The target is a transcriptional repressor from bacteria of the order Neisseriales, and the sequence used here may be just one domain of it. The binder is a nanobody of 113 residues. All structures and binding outcomes described here are computed rather than measured.

Target sequence: MQTLDNLLTYCQNNNIQLTEQQTLLLDIILQSAHPISATELLDALKIHNPKANRMTIHRGLERLTEQSLIHKIQFNNTYSICQHISNHNCQMLVCIKCNNQTEIHSHNLCHSLNRLHQDYQFTVTSPIEITGICNQCNSKQ

Starting nanobody: EVQLVESGGGVVQPGGSLRLSCVASRIDISKSIMAWYRQTPGNQRDWLATIIGESYTNYADSVKGRFTVSRDNAKNTVYLQMNSLRPEDTALYYCRDYRSSYWGQGTLVTVSS

In silico complex, binder last:
Amino acid sequence: MQTLDNLLTYCQNNNIQLTEQQTLLLDIILQSAHPISATELLDALKIHNPKANRMTIHRGLERLTEQSLIHKIQFNNTYSICQHISNHNCQMLVCIKCNNQTEIHSHNLCHSLNRLHQDYQFTVTSPIEITGICNQCNSKQ
Amino acid sequence: EVQLVESGGGVVQPGGSLRLSCVASRIDISKSIMAWYRQTPGNQRDWLATIIGESYTNYADSVKGRFTVSRDNAKNTVYLQMNSLRPEDTALYYCRDYRSSYWGQGTLVTVSS
Repeated sequence: MQTLDNLLTYCQNNNIQLTEQQTLLLDIILQSAHPISATELLDALKIHNPKANRMTIHRGLERLTEQSLIHKIQFNNTYSICQHISNHNCQMLVCIKCNNQTEIHSHNLCHSLNRLHQDYQFTVTSPIEITGICNQCNSKQ
Repeated sequence: EVQLVESGGGVVQPGGSLRLSCVASRIDISKSIMAWYRQTPGNQRDWLATIIGESYTNYADSVKGRFTVSRDNAKNTVYLQMNSLRPEDTALYYCRDYRSSYWGQGTLVTVSS
């Protein structure tokens, strides 16, 4: 389980300077039980900073994503904490029925993607999102 | 030169209270993210609490409900109020500034009957 202390220590060790508001965004995302949208983040942030606006949120989310501290889930435009902030390629499993997200590190998928990078001289800079239906949603009824 | 100086440690009986202080010099704590840690001999430092901005706080489960972090920007000081102290809270307590690599020197808390 990722912690705020681990994320902030990572930032310090890598010379990543987060503003107070970016750090609040990060912790709000971390404390969320589910992936969280920019609108939900703005509402939560306004409790602590009533002057927060959507431009500030989007800049902060872009910065946090660029630094690999959070993942943007393209299926529903939500954000979640990166559980593995090392240089490993991560894959995200997203259920289209319940919106549950699981971060995985499949050795076989990473190996295949490294082959494609070598064959096409292309560098992957973000985790791969895999959409589908989880077993719980599949077995309903 | 930047310094973080912890104080307020001492010997206290179980169930007692202490208030630790961390006075900063040459940095503005109102622009910093500050935290408290503790360390027992032979172990790494354990995170206890973080304060972001004026009042946003986060606590380790082991101290939640017993410890409270706060700050006084006018005195450039961070506090850790420790209540309901237990023998396992005996440790050297440190403050930390996450925006730089500064650590304090520590203040010793001993909880013994």

The site is a helical surface of the target that mixes hydrophobic residues (Leu4, Leu8, Leu24, Ile28) with acidic ones (Asp5, Glu20, Asp27) and other polar ones (Thr9, Gln12, Thr23, Gln31, His48). Numbering runs sequentially along each chain and follows no antibody scheme.

In the starting model, the nanobody's CDR2 lies over the target's Thr23, Leu24 and Asp27, while CDR3 faces Asp5, Leu8 and Gln12. Each trial makes substitutions in the nanobody and is compared with the parent sequence, meaning the best design so far.

What happens when isoleucine 33 changes to phenylalanine and isoleucine 52 to tyrosine?

Prediction: Affinity is expected to fall sharply. In the parent, Ile33 of CDR1 rests against the target's Thr23, and Ile52 of CDR2 covers Thr23 and Leu24. The variant has no reliable modelled pose. Aromatic rings may be too bulky here, though the effects of the two substitutions cannot be separated.

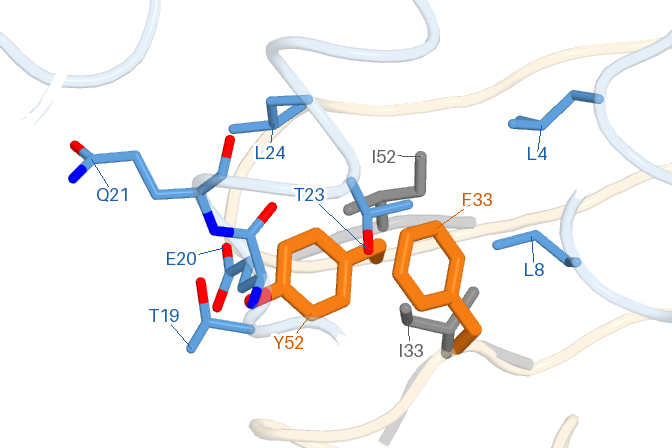
Isoleucine 33 to phenylalanine and isoleucine 52 to tyrosine, overlaid on the parent's pose near the target's Thr23 and Leu24, with old side chains gray, new ones orange and target residues blue. The close-ups each come from a single predicted structure, whose polar contacts are dashed; the description keeps to bonds found in a majority of the models.

What about isoleucine 33 to histidine with isoleucine 52 to glutamine?

Prediction: This pair is expected to reduce affinity greatly. The same nonpolar contacts with the target's Thr23 and Leu24 are at stake, and no dependable pose emerges. Polar groups are probably a poor cover for a leucine, since burying them costs hydrogen bonds to water.

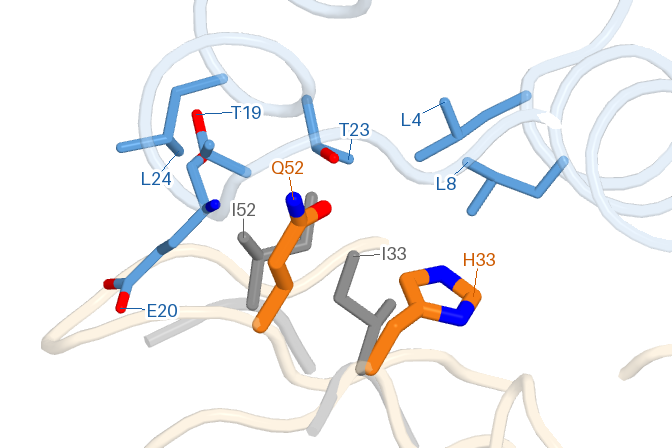
Isoleucine 33 to histidine and isoleucine 52 to glutamine, overlaid on the parent's pose by the target's Thr23 and Leu24.

How does isoleucine 52 to aspartate fare alongside tyrosine 56 to leucine?

Prediction: Predicted affinity decreases steeply. The parent's Tyr56, in CDR2, lies against the target's Leu24, Asp27 and His48 and hydrogen bonds to Asp27. Leucine cannot make that bond, and aspartate at 52 would bring a negative charge to a hydrophobic patch flanked by acids. Either could explain why the complex cannot be modelled with confidence.

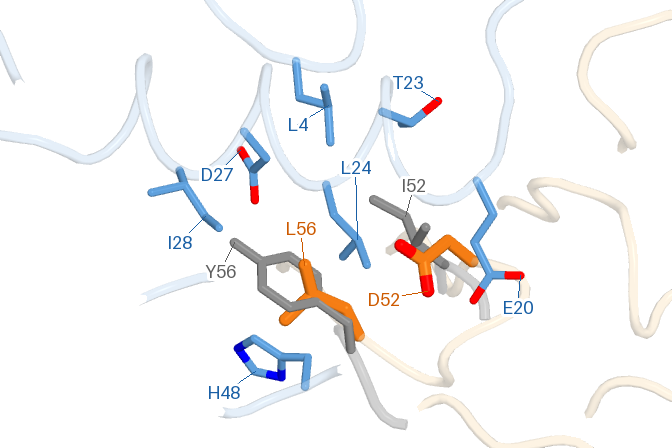
Isoleucine 52 to aspartate and tyrosine 56 to leucine, overlaid on the parent's pose near the target's Thr23, Leu24, Asp27 and His48.

In CDR3, what follows from tyrosine 98 to aspartate and arginine 99 to lysine?

Prediction: A large decrease in affinity is expected. The parent's Tyr98 hydrogen bonds to the target's Asp5 and leans on Leu8, while Arg99 bonds to the backbone of the target's Leu18. The variant finds no convincing pose. Aspartate would remove the ring from Leu8 and might repel Asp5.

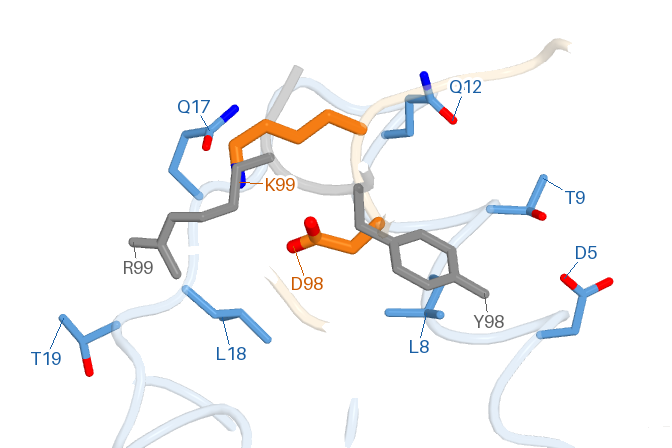
Tyrosine 98 to aspartate and arginine 99 to lysine, with the target's Asp5, Leu8 and Leu18.

What if arginine 99 to lysine is paired with serine 30 to asparagine?

Prediction: Predicted affinity is essentially unchanged. Position 30, in CDR1, only grazes the target's Glu20 with either side chain. Lys99 gives up the bond to the target's Leu18 and just brushes Gln12 and Gln17. That bond seems dispensable, which points to Asp98 as the likelier problem in the previous trial. The parent sequence stays.

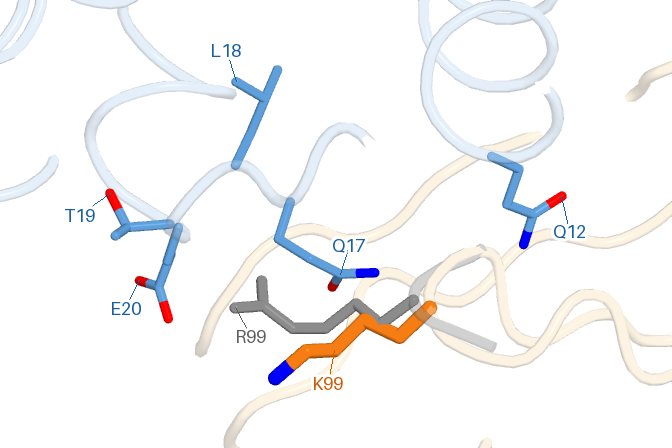
Arginine 99 to lysine, with the target's Gln12, Gln17 and Leu18.

What is the effect of tyrosine 98 to asparagine with serine 100 to threonine?

Prediction: These substitutions are expected to reduce affinity severely, and the pose becomes uncertain. The parent's Ser100 bonds to the target's Gln12 through its backbone, which threonine could in principle also do. Losing the Tyr98 ring from the target's Leu8 is the more plausible cause, although it is not tested alone.

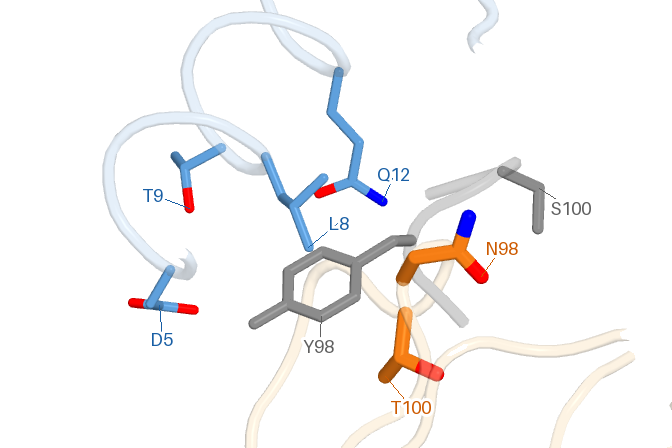
Tyrosine 98 to asparagine and serine 100 to threonine, near the target's Asp5, Leu8 and Gln12.

How does the design respond to arginine 96 to isoleucine and arginine 99 to threonine?

Prediction: Predicted affinity drops a long way. The parent's Arg96, in CDR3, forms a salt bridge with the target's Asp5 and hydrogen bonds to Thr9 and Gln12. Neither replacement offers arginine's reach or charge, and no trustworthy pose remains. The loop may need a positive charge opposite this aspartate.

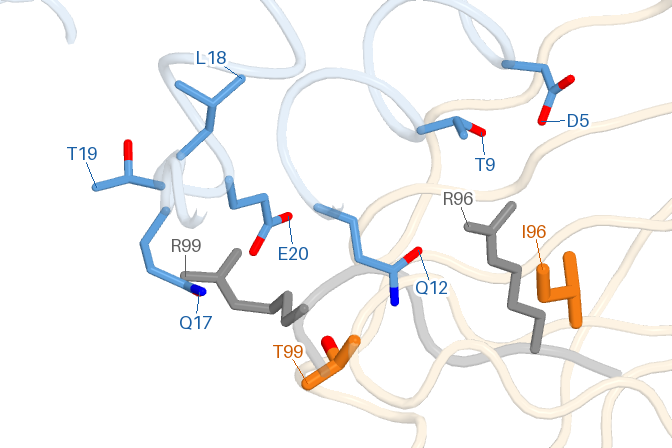
Arginine 96 to isoleucine and arginine 99 to threonine, with the target's Asp5, Thr9, Gln12 and Leu18.

What does isoleucine 52 to valine do alone?

Prediction: It is expected to reduce affinity sharply. Valine is also branched and hydrophobic, and only one carbon smaller, yet the pose can no longer be placed reliably. The fit of Ile52 against the target's Thr23 and Leu24 appears to depend on exact shape. Changing this position may therefore have been enough to undermine the earlier pairs that included it.

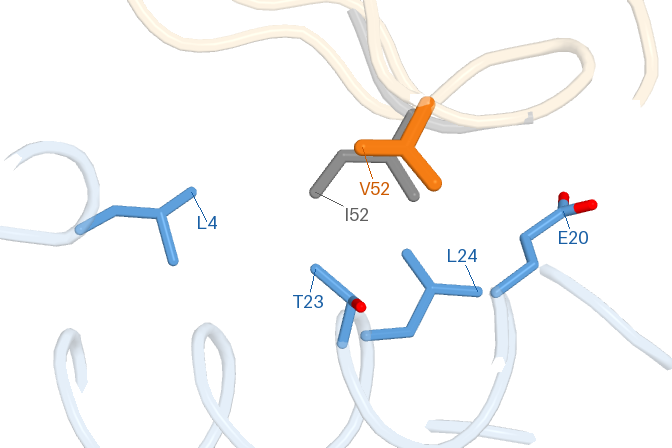
Isoleucine 52 to valine, overlaid on the parent's pose beside the target's Thr23 and Leu24.

What comes of threonine 50 to histidine together with glycine 53 to valine?

Prediction: Predicted affinity increases. In CDR2, Thr50 hardly reaches the target's Leu4, whereas His50 presses against it and hydrogen bonds to Asp27. A ring with a polar nitrogen suits this spot between a leucine and an acid. Val53 settles against the target's Glu20, which glycine only skims.

Nearby, Ile52 gains contact with the target's Asp27, Tyr56 reaches Ile28, and Ser55 makes a backbone hydrogen bond to His48. Framework residues Tyr37 and Trp47 stop pressing on the target's Asp5, and Arg96 loses its bond to Thr9. Both substitutions enter the parent sequence, and this trial cannot divide the credit between them.

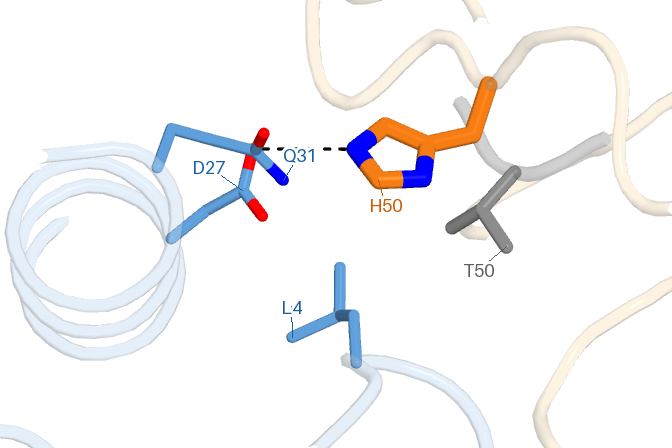
Threonine 50 to histidine, with the target's Leu4, Asp27 and Gln31.

What happens with asparagine 58 to alanine?

Prediction: The substitution is expected to enhance affinity. Asn58, in CDR2, hydrogen bonds to the target's Asp27 and touches Gln31, and alanine keeps only the Gln31 contact. With His50 and Tyr56 already bonded to Asp27, another polar partner may cost more in crowding or lost water than it returns. Ala58 is carried forward.

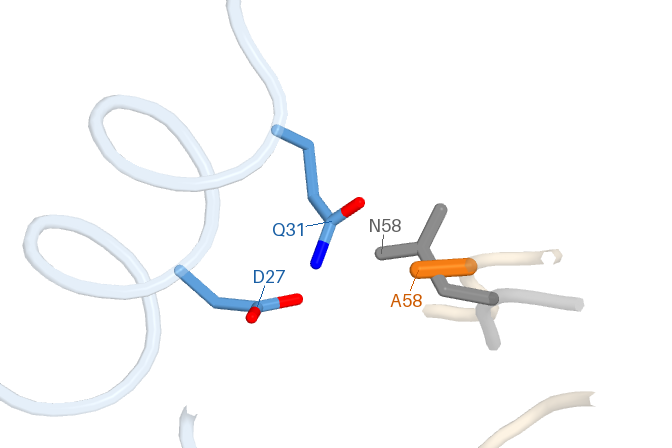
Asparagine 58 to alanine, beside the target's Asp27 and Gln31.

How does isoleucine 33 to tyrosine perform with serine 55 to alanine?

Prediction: Little change in affinity is expected. In the current parent, Ile33 makes only glancing contact with the target's Leu4, Leu8 and Thr23, and tyrosine sits more firmly against Leu8 and Thr23. Ala55 loses the hydrogen bond to the target's His48. Ile52 picks up the target's Leu4, but it and His50 lose their close fit against Asp27. Gains and losses may cancel, and the parent is retained.

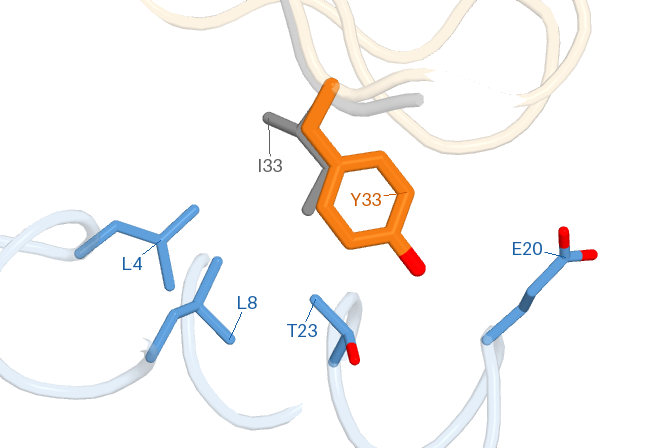
Isoleucine 33 to tyrosine, with the target's Leu4, Leu8 and Thr23.

What results from tyrosine 56 to glycine?

Prediction: Predicted affinity decreases drastically, with no credible pose. Tyr56 spans the target's Leu24, Asp27, Ile28 and His48 and donates a hydrogen bond to Asp27. Glycine removes the whole side chain and may also loosen the loop. Since it is the only substitution, this trial directly supports keeping Tyr56.

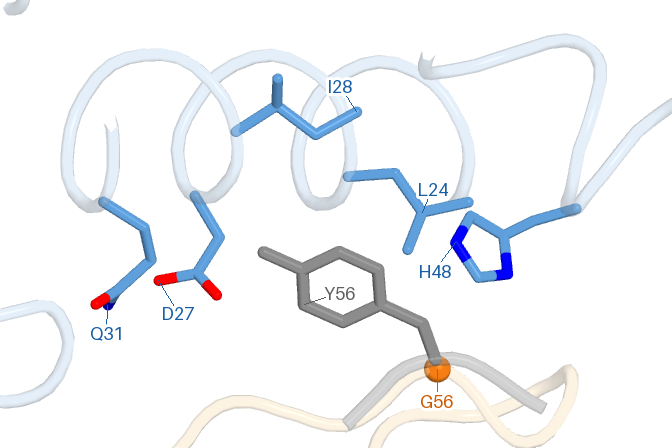
Tyrosine 56 to glycine, overlaid on the parent's pose near the target's Leu24, Asp27, Ile28 and His48.

What about valine 53 to glycine, combined with serine 100 to proline?

Prediction: An increase in affinity is predicted. Gly53 surrenders most of valine's contact with the target's Glu20, and position 100 has no lasting target contact as either serine or proline. Elsewhere, Arg99 now forms a salt bridge with the target's Asp5, bonds to its backbone and lies along Leu8, while Tyr98 eases away from Asp5.

Proline may restrain CDR3 in a shape that presents Arg99 well, though neither substitution is isolated. Both are kept. Doing well without valine also suggests that His50 supplied the earlier gain.

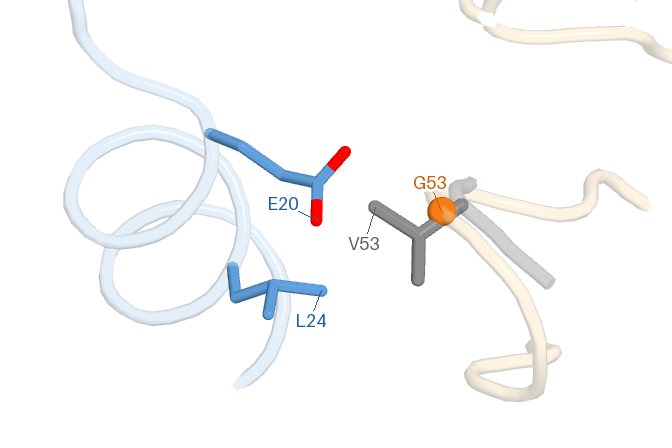
Valine 53 to glycine, with the target's Glu20 and Leu24.

What is the outcome of isoleucine 52 to proline and tyrosine 56 to phenylalanine?

Prediction: Affinity is expected to be far lower, and the pose is unresolved. Proline replaces the isoleucine that fits against the target's Thr23, Leu24 and Asp27, and it could distort CDR2. Phenylalanine keeps the ring but lacks the hydroxyl that bonds to Asp27. Given how sensitive position 52 is, this says little about the hydroxyl itself.

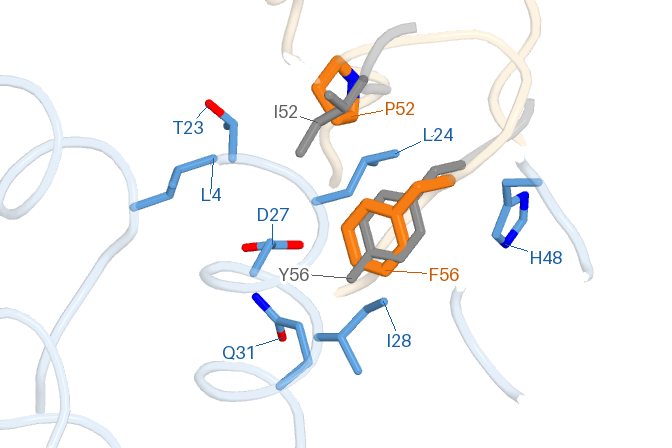
Isoleucine 52 to proline and tyrosine 56 to phenylalanine, overlaid on the parent's pose by the target's Thr23, Leu24 and Asp27.

How do tyrosine 56 to serine and arginine 96 to tyrosine work together?

Prediction: They are expected to reduce affinity heavily. Serine has a hydroxyl but is too short to cover the target's Leu24 and Ile28, and tyrosine at 96 cannot form the salt bridge with the target's Asp5. No secure pose is found, and either loss could be responsible.

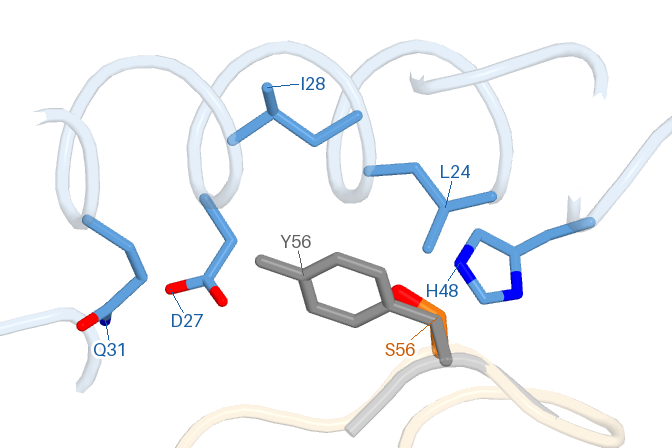
Tyrosine 56 to serine, overlaid on the parent's pose near the target's Leu24, Asp27, Ile28 and His48.

What does glycine 53 to alanine do?

Prediction: Predicted affinity holds about level. The added methyl group meets the target's Glu20 more closely than glycine does, while Ser55 loses its bond to the target's His48. Contact with Glu20 seems to offer little net benefit, and glycine stays.

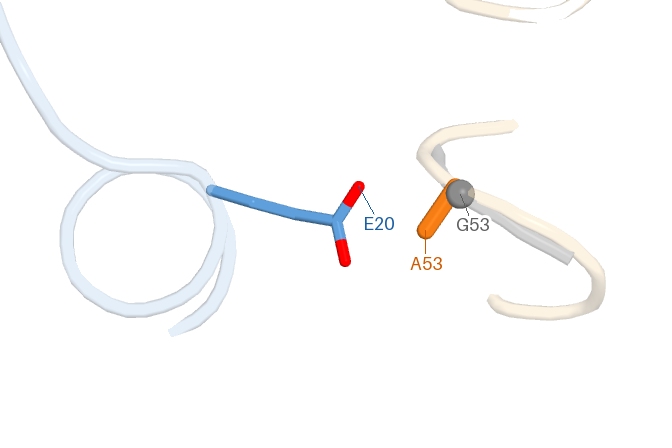
Glycine 53 to alanine, next to the target's Glu20.

What follows from alanine 58 to asparagine?

Prediction: Predicted affinity decreases. Asparagine regains its hydrogen bond to the target's Asp27 and still touches Gln31, while Ser55 loses its bond to His48. That loss also accompanied Ala53 without evident harm, so the contacts do not fully explain the decline. Alanine is favored in both directions of this exchange and remains.

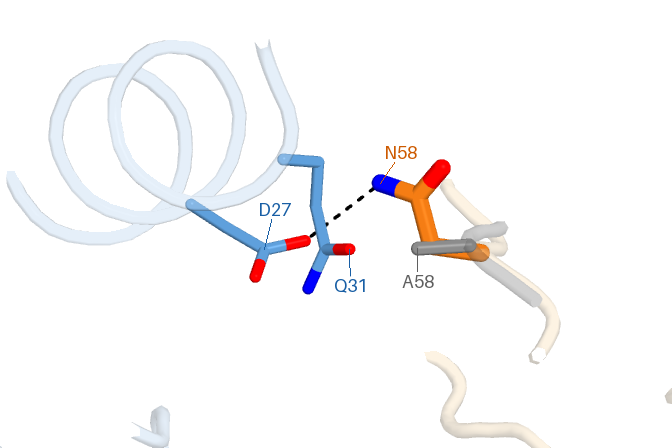
Alanine 58 to asparagine, with the target's Asp27 and Gln31.

What happens with tyrosine 56 to glutamine and arginine 99 to tyrosine?

Prediction: A steep loss of affinity is expected, leaving no well-defined pose. Glutamine can donate hydrogen bonds but has no ring to lay across the target's Leu24 and Ile28. Tyrosine at 99 lacks the charge of an arginine that, in this parent, pairs with the target's Asp5, touches Leu8 and bonds to Thr9 and Gln12. Both changes may contribute.

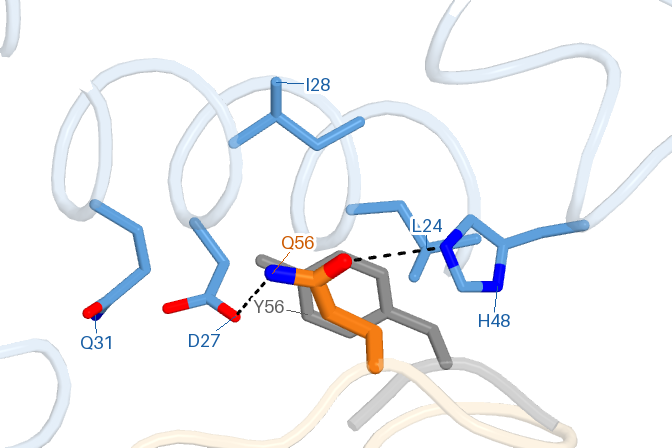
Tyrosine 56 to glutamine, with the target's Leu24, Asp27, Ile28 and His48.

The best design overall differs from the start by threonine 50 to histidine, asparagine 58 to alanine and serine 100 to proline. Its predicted affinity is far higher, and its interface is modelled with confidence.

Best nanobody: EVQLVESGGGVVQPGGSLRLSCVASRIDISKSIMAWYRQTPGNQRDWLAHIIGESYTAYADSVKGRFTVSRDNAKNTVYLQMNSLRPEDTALYYCRDYRPSYWGQGTLVTVSS

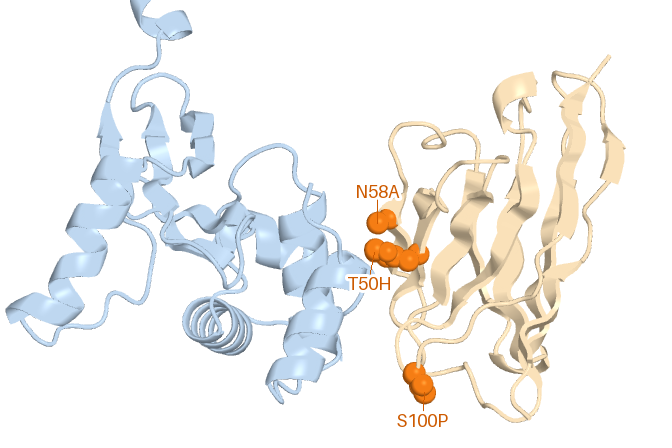
The whole final complex, with the target pale blue, the nanobody pale orange and the side chains that differ from the start as orange spheres.

Against this target, the predictions favor a closely fitted CDR2. Position 52 calls for isoleucine over the target's Thr23 and Leu24, and position 56 for tyrosine across Leu24, Ile28 and His48, bonded to Asp27. Histidine at 50 links the target's Leu4 and Asp27, and a small alanine suits position 58 beside Gln31.

In CDR3, they favor arginines at 96 and 99 facing the target's Asp5, an aromatic ring at 98 against Leu4 and Leu8, and possibly proline at 100 to shape the loop. This evidence is less direct, since it all comes from paired substitutions. The nanobody's positions 30, 33, 53 and 55 appear more forgiving.

The predictions argue against reshaping Ile52, even to valine, stripping the ring from Tyr56 or Tyr98, and removing positive charge opposite the target's Asp5. They also discourage adding contacts for their own sake: closer contact with the target's Glu20 brings no clear gain, and asparagine at 58 lowers predicted affinity despite its extra hydrogen bond.